The target is uL22, a protein of the large subunit of the bacterial ribosome. The site spans a face of β-strands, rich in aromatic and aliphatic side chains, along with neighbouring loops and charged helices.

Target sequence: MAFAVARARYLRIAPRKLRLVADLIRGKTVEEARTMLAYSLKRGAPLLSKVLESAVANAEYVATERNERIDSEEMLVTWITVDEGPTLRRFRPQPRGRATRIRKRSSHVELWLGEAVEAEEGAGVKATR

The binder was an antibody Fv, and it started from these sequences: VH: EVQLQESGPSLVKPSQTLSLTCSVTGDSSKRVLISWIRKFPGNKLEYMGYIFDEEHIGYHPSLKSRISITRDTSKNQYYLQLNSVTTEDTATYYCARDFLLYWGQGTSVTVSS VL: DIVLTQSPATLSVTPGDSVSLSCRASQSVSKDLHWYQQKSHESPRLLIKYISKSLSGIPSRFSGSGSGTDFTLSINSVETEDFGMYFCQQRYTKIMTFGGGTKLEIK

Computed backbone of the complex, before any changes:
């Protein structure tokens, strides 16, 4: 079983918002994930798309280095985690000289790709031990 | 054909360091994720942590101050070190790979005086 | 962090019965919920990943369902080889957690 991983830190989006997009692609093939992210209007979609493509590039690099053929489109998003990053505090000017404190949350994400096919056969008979 | 085998002492005294080795055989030419899991008396499982490479290591927060997971890729061996053990660390210890798809047979460790 | 509560703790059945094992998460784990079986004197074995995706070689009588925080492992027509412990596990966070287990035993 081969894996590839990509990480992006300090993404300027709240973790809860990014997790909603991550949930769309969790367990999907690269092909499905690309499609879902391309048609999503959520702000996290282009951020995760970049991470996904980085993981795909990492997988293809390893395969080339080992003279292995892979079907990167059929690889699965086997694990994706979104962690809270630092929160930046900013001010927004308001009428009459006041300022409103705003919070700019950030996220760290890891995305793991694994080889496909194992689970889709899994309704079958127990083979051995 | 993938096999994992845990090895190490079966008895450790309180305050000592528990050191275990996971030896991986079979399809070992690939980059792998190795996890350590323990099962307490009473059948409770605890995920202890993982290593993929030196930049991707994770530990259970309750163990972070006293756990270390390392590897020697030339020997295809993975190591668990748990410092300052107490009787509460008595458990069966497993190594597993590929998000707990393949498990070793486990090694029983008792912590007592 | 994420607590998985399995119920019942013990389930006594006769071979041929159909059963359901419950796993409830303290917060949403999306689809990152997985099921393991552990028979006496054996290591845990992954049965089902991502709620409902069975692994190769797993008998079709095992199935999973659920979403978000409530999940079920179903065994249709229990066989004698099915007795043992069953654990759910989440991977939604980097610190994976397991449920407390359900023991499936012969009545």
């Amino acid at each position: 079983m081969a894996f590839a991983v990509a990480r992006a830190r300090y993404l300027r989006i709240a973790p809860r918002k990014l997790r909603l997009v991550a949930d769309l692609i969790r367990g999907k093939t690269v092909e499905e994930a690309r499609t879902m992210l391309a048609y999503s209007l959520k702000r996290g979609a282009p951020l995760l798309s970049k991470v996904l493509e980085s993981a795909v590039a990492n997988a293809e690099y390893v395969a080339t280095e080992r003279n292995e053929r892979i079907d990167s489109e059929e690889m699965l998003v086997t694990w994706i985690t979104v962690d809270e990053g630092p929160t930046l505090r900013r001010f927004r000017p308001q009428p009459r000289g006041r300022a409103t404190r705003i919070r700019k949350r950030s996220s760290h994400v890891e995305l793991w790709l694994g080889e496909a096919v194992e689970a889709e056969e899994g309704a079958g008979v127990k083979a051995t031990r | 054909e993938v096999q994992l085998q845990e090895s190490g002492p079966s008895l450790v005294k309180p305050s000592q360091t528990l050191s275990l080795t996971c030896s991986v055989t079979g399809d070992s030419s690939k980059r792998v994720l190795i996890s350590w899991i323990r099962k307490f008396p009473g059948n409770k499982l605890e995920y202890m942590g993982y290593i993929f490479d030196e930049e991707h290591i994770g530990y259970h927060p309750s163990l972070k101050s006293r756990i270390s997971i390392t590897r020697d890729t030339s020997k295809n061996q993975y190591y668990l070190q748990l410092n300052s053990v107490t009787t509460e660390d008595t458990a069966t210890y497993y190594c597993a790979r590929d998000f707990l798809l393949y498990w070793g047979q486990g090694t029983s460790v008792t912590v007592s005086s | 962090d994420i607590v998985l509560t399995q119920s019942p703790a013990t389930l006594s059945v006769t071979p041929g019965d159909s059963v359901s094992l419950s796993c409830r998460a303290s917060q949403s784990v999306s689809k990152d919920l997985h099921w393991y079986q552990q028979k006496s004197h054996e290591s845990p074995r992954l049965l089902i990943k991502y709620i409902s995706k069975s692994l190769s070689g797993i008998p079709s009588r095992f199935s999973g369902s659920g979403s978000g925080t409530d999940f079920t492992l179903s065994i249709n027509s229990v066989e004698t080889e099915d007795f043992g412990m069953y654990f759910c596990q989440q991977r939604y966070t980097k610190i994976m957690t397991f449920g407390g287990g359900t023991k499936l035993e012969i009545k």

All structures and binding outcomes described here were predicted computationally, not measured. Antibody residues are marked HC (heavy chain) or LC (light chain) and numbered sequentially along each chain; unmarked residues belong to the target.

In the starting model, HC F52 and HC F99 lay against a patch formed by F3, V5, W79 and W112, with HC L33 and HC Y50 alongside. LC D32 formed a salt bridge with R26, while LC K94 paired with D83 and E110.

The first variant combined HC R31→E with HC F52→Y. Predicted affinity decreased sharply, and no reliable binding pose emerged. HC R31 had only grazed M1, F3, V62 and R66, whereas HC F52 had rested on F3, V5 and W112. One change reversed a charge and the other added a hydroxyl, but their effects could not be separated. The starting design was kept.

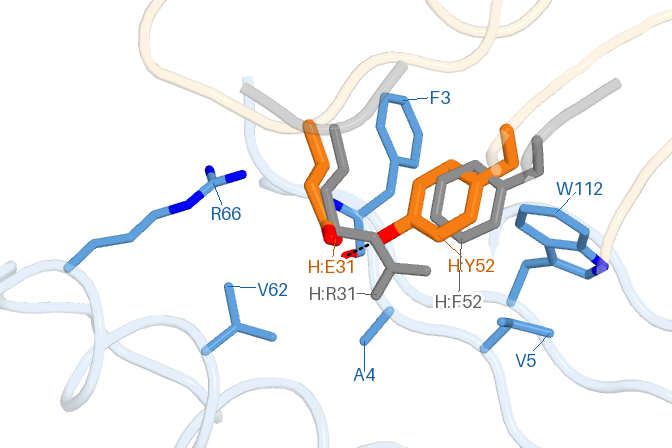
HC F52→Y and HC R31→E near F3, V5, V62, R66 and W112, with old side chains in gray, new ones in orange and target residues in blue. Here and below, any dashes link polar atoms that lie close in one sampled model; the text counts only contacts that most of the models share.

HC L33→M, in CDR-H1, increased predicted affinity. The leucine had contacted W112, and the methionine reached both W112 and W79. Its unbranched, flexible side chain and polarizable sulfur probably suited the tryptophan rings. This became the best design so far.

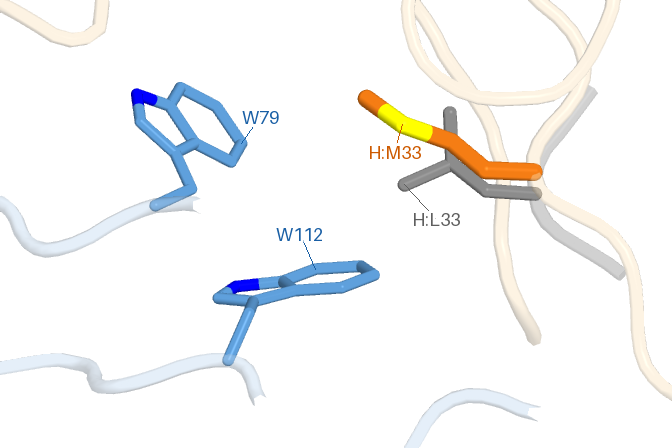
HC L33→M beside W79 and W112.

With HC D27→N and LC L55→M, predicted affinity decreased. HC position 27 only brushed M1 either way, and LC position 55 made no consistent contact. The pose nevertheless moved: HC S29 gained a hydrogen bond to R66, but LC S30 lost its bonds to D23 and R26, and LC Y92 left R19. Those losses may explain the decrease, though the cause of the movement was unclear. Neither change was retained.

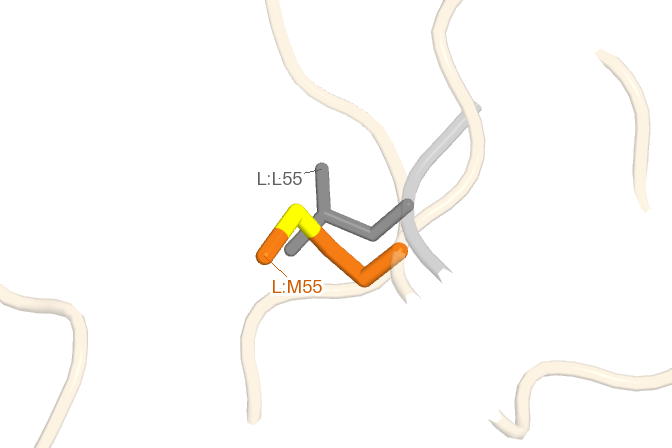
LC L55→M, with no target residue near enough to be drawn.

Another variant carried HC H56→N, LC S30→D, LC R91→K and LC K94→Y. Its predicted affinity decreased steeply, with no dependable pose. Tyrosine could not keep the salt bridges from LC K94 to D83 and E110, and an aspartate replacing LC S30 could have repelled D23. The contact of HC H56 with V5 and the backbone hydrogen bond between LC R91 and W79 were also at stake, so no single cause stood out. The variant was dropped.

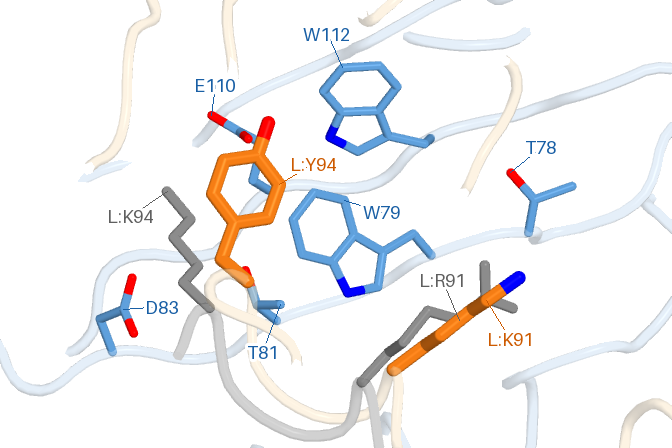
LC K94→Y and LC R91→K near W79, T81, D83 and E110, with the variant superimposed on the earlier pose.

Pairing HC F52→L with LC R91→S produced a large decrease in predicted affinity and no trustworthy pose. Leucine lacks the flat ring that had covered F3, V5 and W112, and serine is far smaller than the arginine beside W79. Either loss could have undermined the interface, and both changes were discarded.

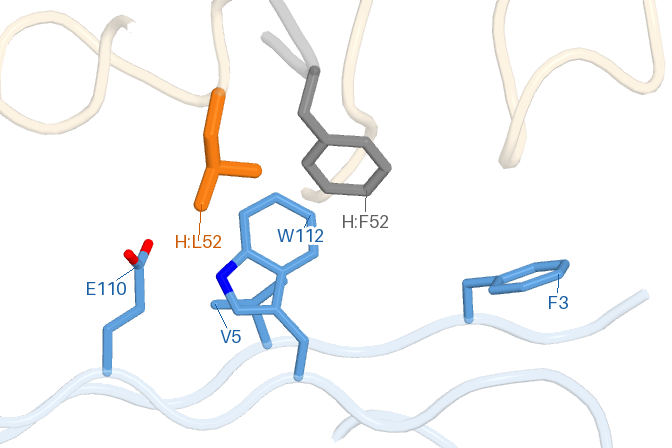
HC F52→L near F3, V5, E110 and W112.

HC R31→Y was tested alone, and predicted affinity decreased. Where arginine had skimmed M1 and F3, tyrosine lay against V62 and R66 and hydrogen-bonded to E65. However, the pose shifted, separating HC M33 from W112 and breaking the bond from LC S30 to R26. In this setting the local gains apparently did not cover the losses elsewhere, and the variant was set aside.

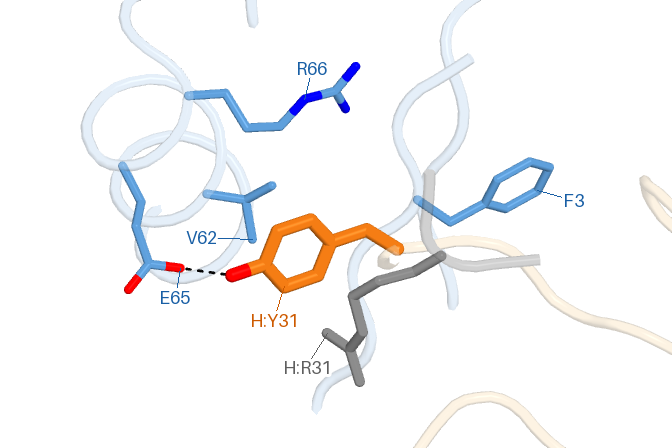
HC R31→Y among F3, V62, E65 and R66.

HC S29→A left predicted affinity essentially unchanged. The serine had only a glancing contact with R66 and the alanine had no stable one, so the hydroxyl seemed to contribute little. The best design so far still differed from the start only by HC L33→M.

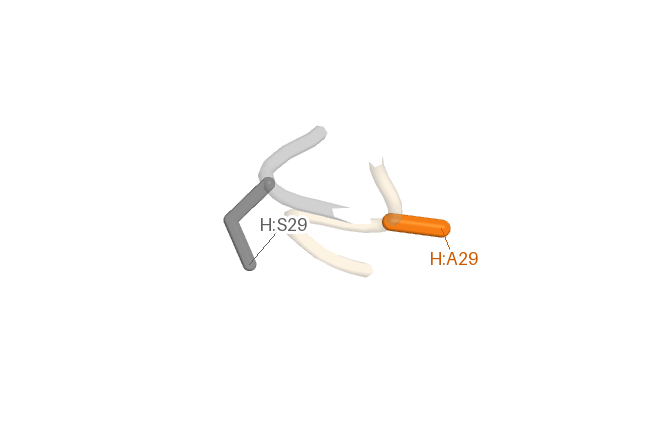
HC S29→A, with the earlier binder superimposed on the new pose and no target residue within drawing range.

For the combination of HC Y50→F, HC F99→S, LC D32→L and LC S56→D, the decrease in predicted affinity was severe, and the model found no convincing pose. Serine removed the HC F99 ring from F3, W79 and W112, while leucine removed the charge that had paired LC D32 with R26. These were plausible causes, though unproven, since HC Y50 had also contacted both tryptophans and LC S56 lay near the acidic E118 and E121. None of the changes was kept.

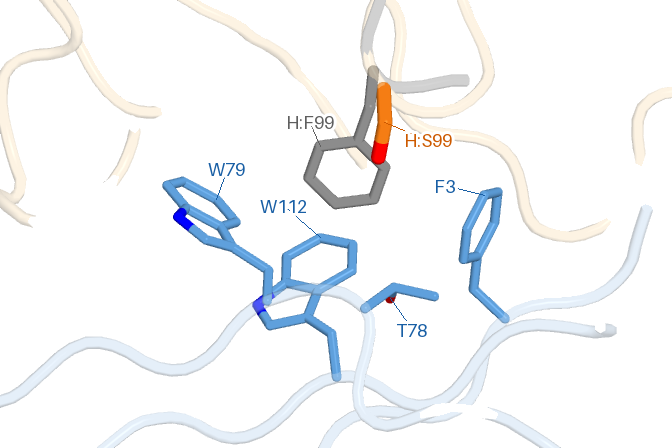
HC F99→S near F3, W79 and W112, with the variant overlaid on the earlier pose.

HC S29→N, HC R31→Y, HC H56→Y and LC I51→A together increased predicted affinity. HC N29 contacted A2 and hydrogen-bonded to the M1 backbone, which the serine had not. HC Y31 again met V62, E65 and R66, but now also touched A2 and formed a backbone-to-backbone hydrogen bond with F3. HC Y56 extended the histidine's V5 contact to R7, E110 and W112. LC position 51 stayed off the target.

Elsewhere, LC R91 gained contacts with W79 and the T78 backbone, and an unfavorable approach of LC K31 to K28 disappeared. The HC M33 contact with W112 and the LC S30 bond to R26 were lost, as with HC R31→Y alone, but the broader set of new contacts may now have compensated. All four changes were carried forward.

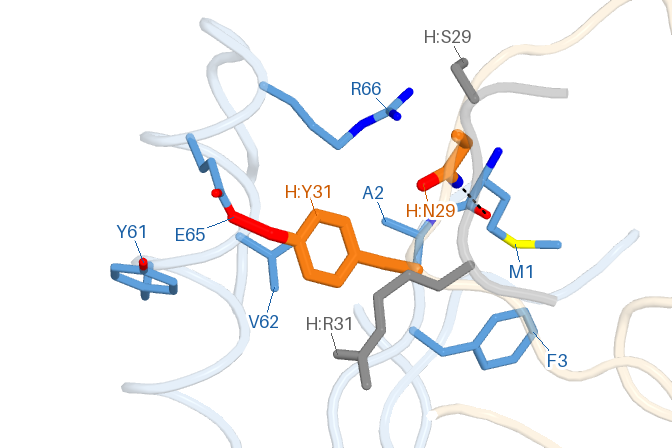
HC R31→Y and HC S29→N beside M1, A2, F3, V62, E65 and R66.

Predicted affinity increased when HC F52→Y and LC K31→N were added. HC Y52 preserved the ring contacts with F3, V5 and W112 and added a hydrogen bond to the F3 backbone. LC N31 only grazed R26, though losing a positive charge near that arginine may have helped. HC Y56 gave up its W112 contact. The earlier result with HC F52→Y might therefore have reflected its partner, HC R31→E, or the different background. This variant became the best design so far.

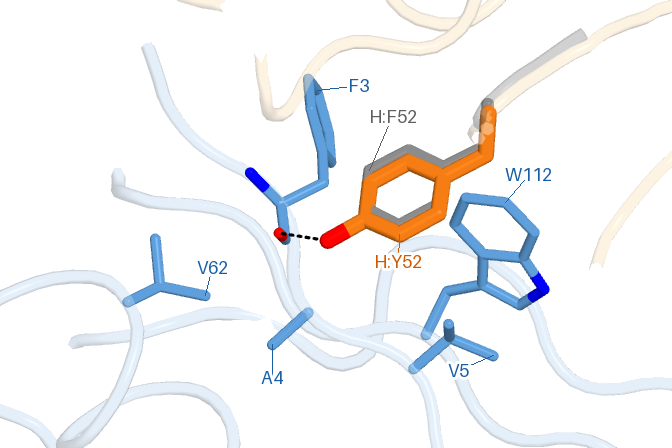
HC F52→Y against F3, A4, V5 and W112.

A variant with HC N29→S, HC Y52→L, LC L55→A and LC R91→S showed a large decrease in predicted affinity, without a credible pose. It removed the asparagine that bonded to M1 and R66, the ring over F3, V5 and W112, and the arginine lying along T78 and W79; LC L55 had made no lasting contact. Leucine at HC 52 and serine at LC 91 had again appeared together, so their individual costs remained unknown. The changes were rejected.

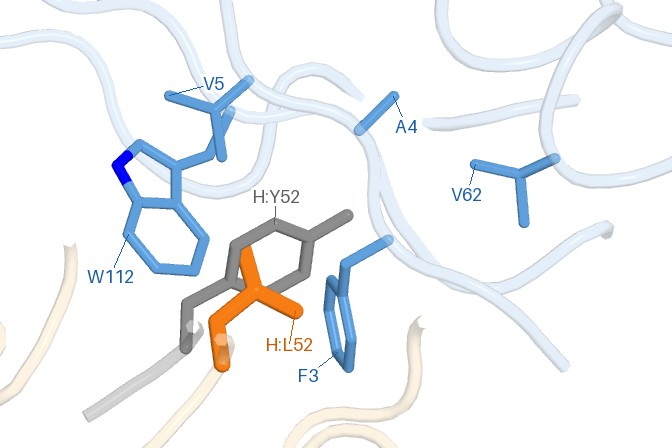
HC Y52→L near F3, V5 and W112.

The reversion HC Y31→R decreased predicted affinity. The contacts with V62 and E65 and the backbone bond to F3 vanished, and the arginine sat close to the like-charged R66. New contacts from HC Y56 to W112 and LC Y50 to T78 evidently did not compensate. Tyrosine was thus favored here, although it had been unfavorable in the earlier background, and it stayed.

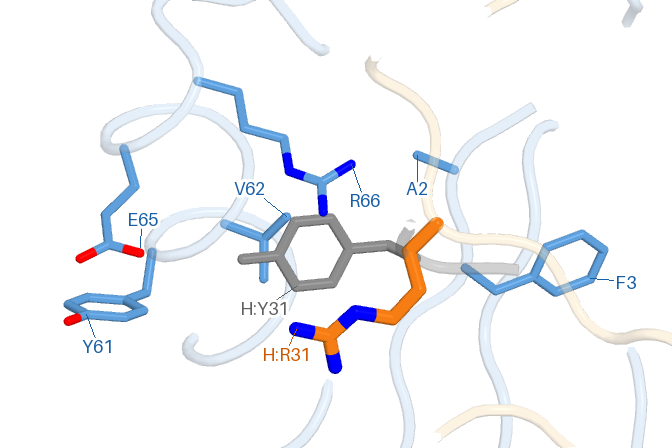
HC Y31→R near F3, V62, E65 and R66.

LC N31→L with LC S56→G made no appreciable difference to predicted affinity. LC position 31 lost its faint contact with R26, and LC position 56 traded fleeting contacts with E118, A119 and E121 for others with V125 and K126. Both appeared peripheral, and neither change was adopted.

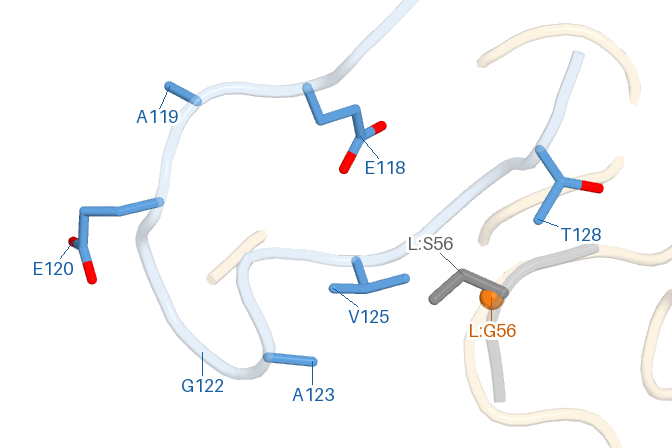
LC S56→G near E118, A119, E120 and V125.

After HC Y56→F and LC R91→M, predicted affinity held steady. HC F56 kept V5, R7 and E110 and added W112, suggesting that the ring mattered more than the hydroxyl. LC M91 lost the bond to T78 but kept both the packing and the backbone hydrogen bond with W79, so a long uncharged side chain seemed adequate. The best design so far was retained.

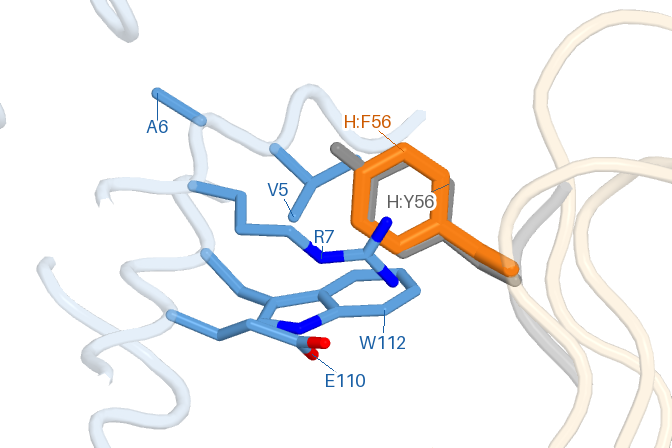
HC Y56→F beside V5, R7, E110 and W112.

LC Y50→F and LC S54→R left predicted affinity about the same. LC F50 lost the hydrogen bond to the T78 backbone but lay against T78 as well as R26 and G27. LC R54 reached only the fringe of E118, A119 and E120, which the serine had not contacted. Elsewhere, HC Y56 regained W112 and LC N31 bonded to the R26 backbone. These exchanges apparently balanced, and the variant was not taken forward.

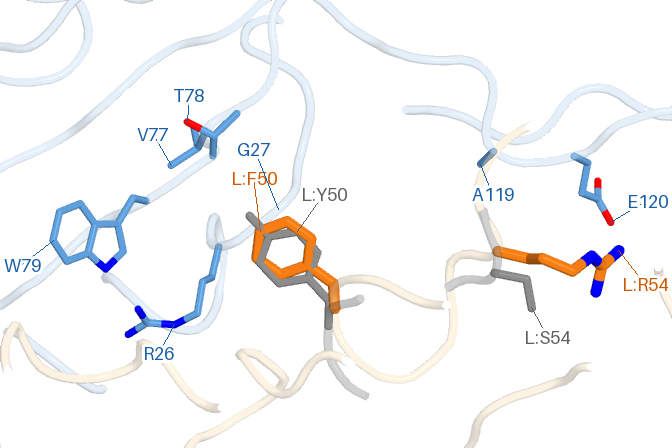
LC Y50→F and LC S54→R near R26, G27, T78, A119 and E120.

The best design overall carried HC S29→N, HC R31→Y, HC L33→M, HC F52→Y, HC H56→Y, LC K31→N and LC I51→A. Its predicted affinity was greatly increased over the start, and its interface was modelled with confidence.

Final sequences: VH: EVQLQESGPSLVKPSQTLSLTCSVTGDSNKYVMISWIRKFPGNKLEYMGYIYDEEYIGYHPSLKSRISITRDTSKNQYYLQLNSVTTEDTATYYCARDFLLYWGQGTSVTVSS VL: DIVLTQSPATLSVTPGDSVSLSCRASQSVSNDLHWYQQKSHESPRLLIKYASKSLSGIPSRFSGSGSGTDFTLSINSVETEDFGMYFCQQRYTKIMTFGGGTKLEIK

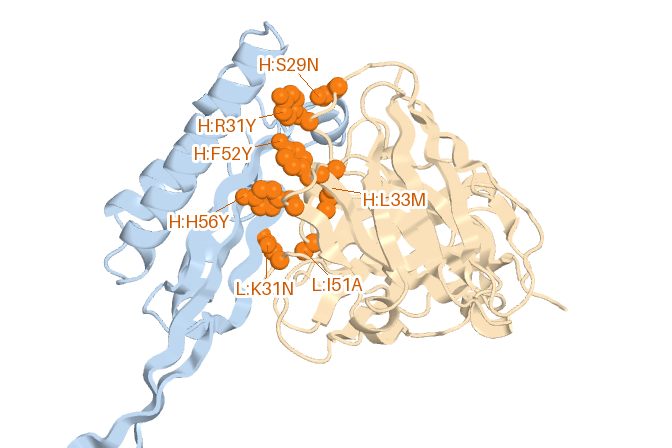
The final complex, with the target in pale blue, the binder in pale orange and side chains that differ from the start as orange spheres.

For this target, the predictions favor covering F3, V5, W79 and W112 with aromatic rings at HC 50, 52 and 99, supported by methionine at HC 33. Tyrosine at HC 52 also reaches the F3 backbone, while either tyrosine or phenylalanine suits HC 56. Asparagine at HC 29 and tyrosine at HC 31 engage the N-terminal residues and the helix bearing V62, E65 and R66, although that tyrosine helped only alongside other changes. On the light chain, the models favor an acid at LC 32 facing R26, lysine at LC 94 facing D83 and E110, a ring at LC 50 and a long side chain at LC 91 against W79.

The predictions argue against replacing the central rings with smaller side chains or removing the salt bridges, though these were only tested in combinations. Once the neighbouring contacts are in place, they also disfavor arginine at HC 31, beside R66.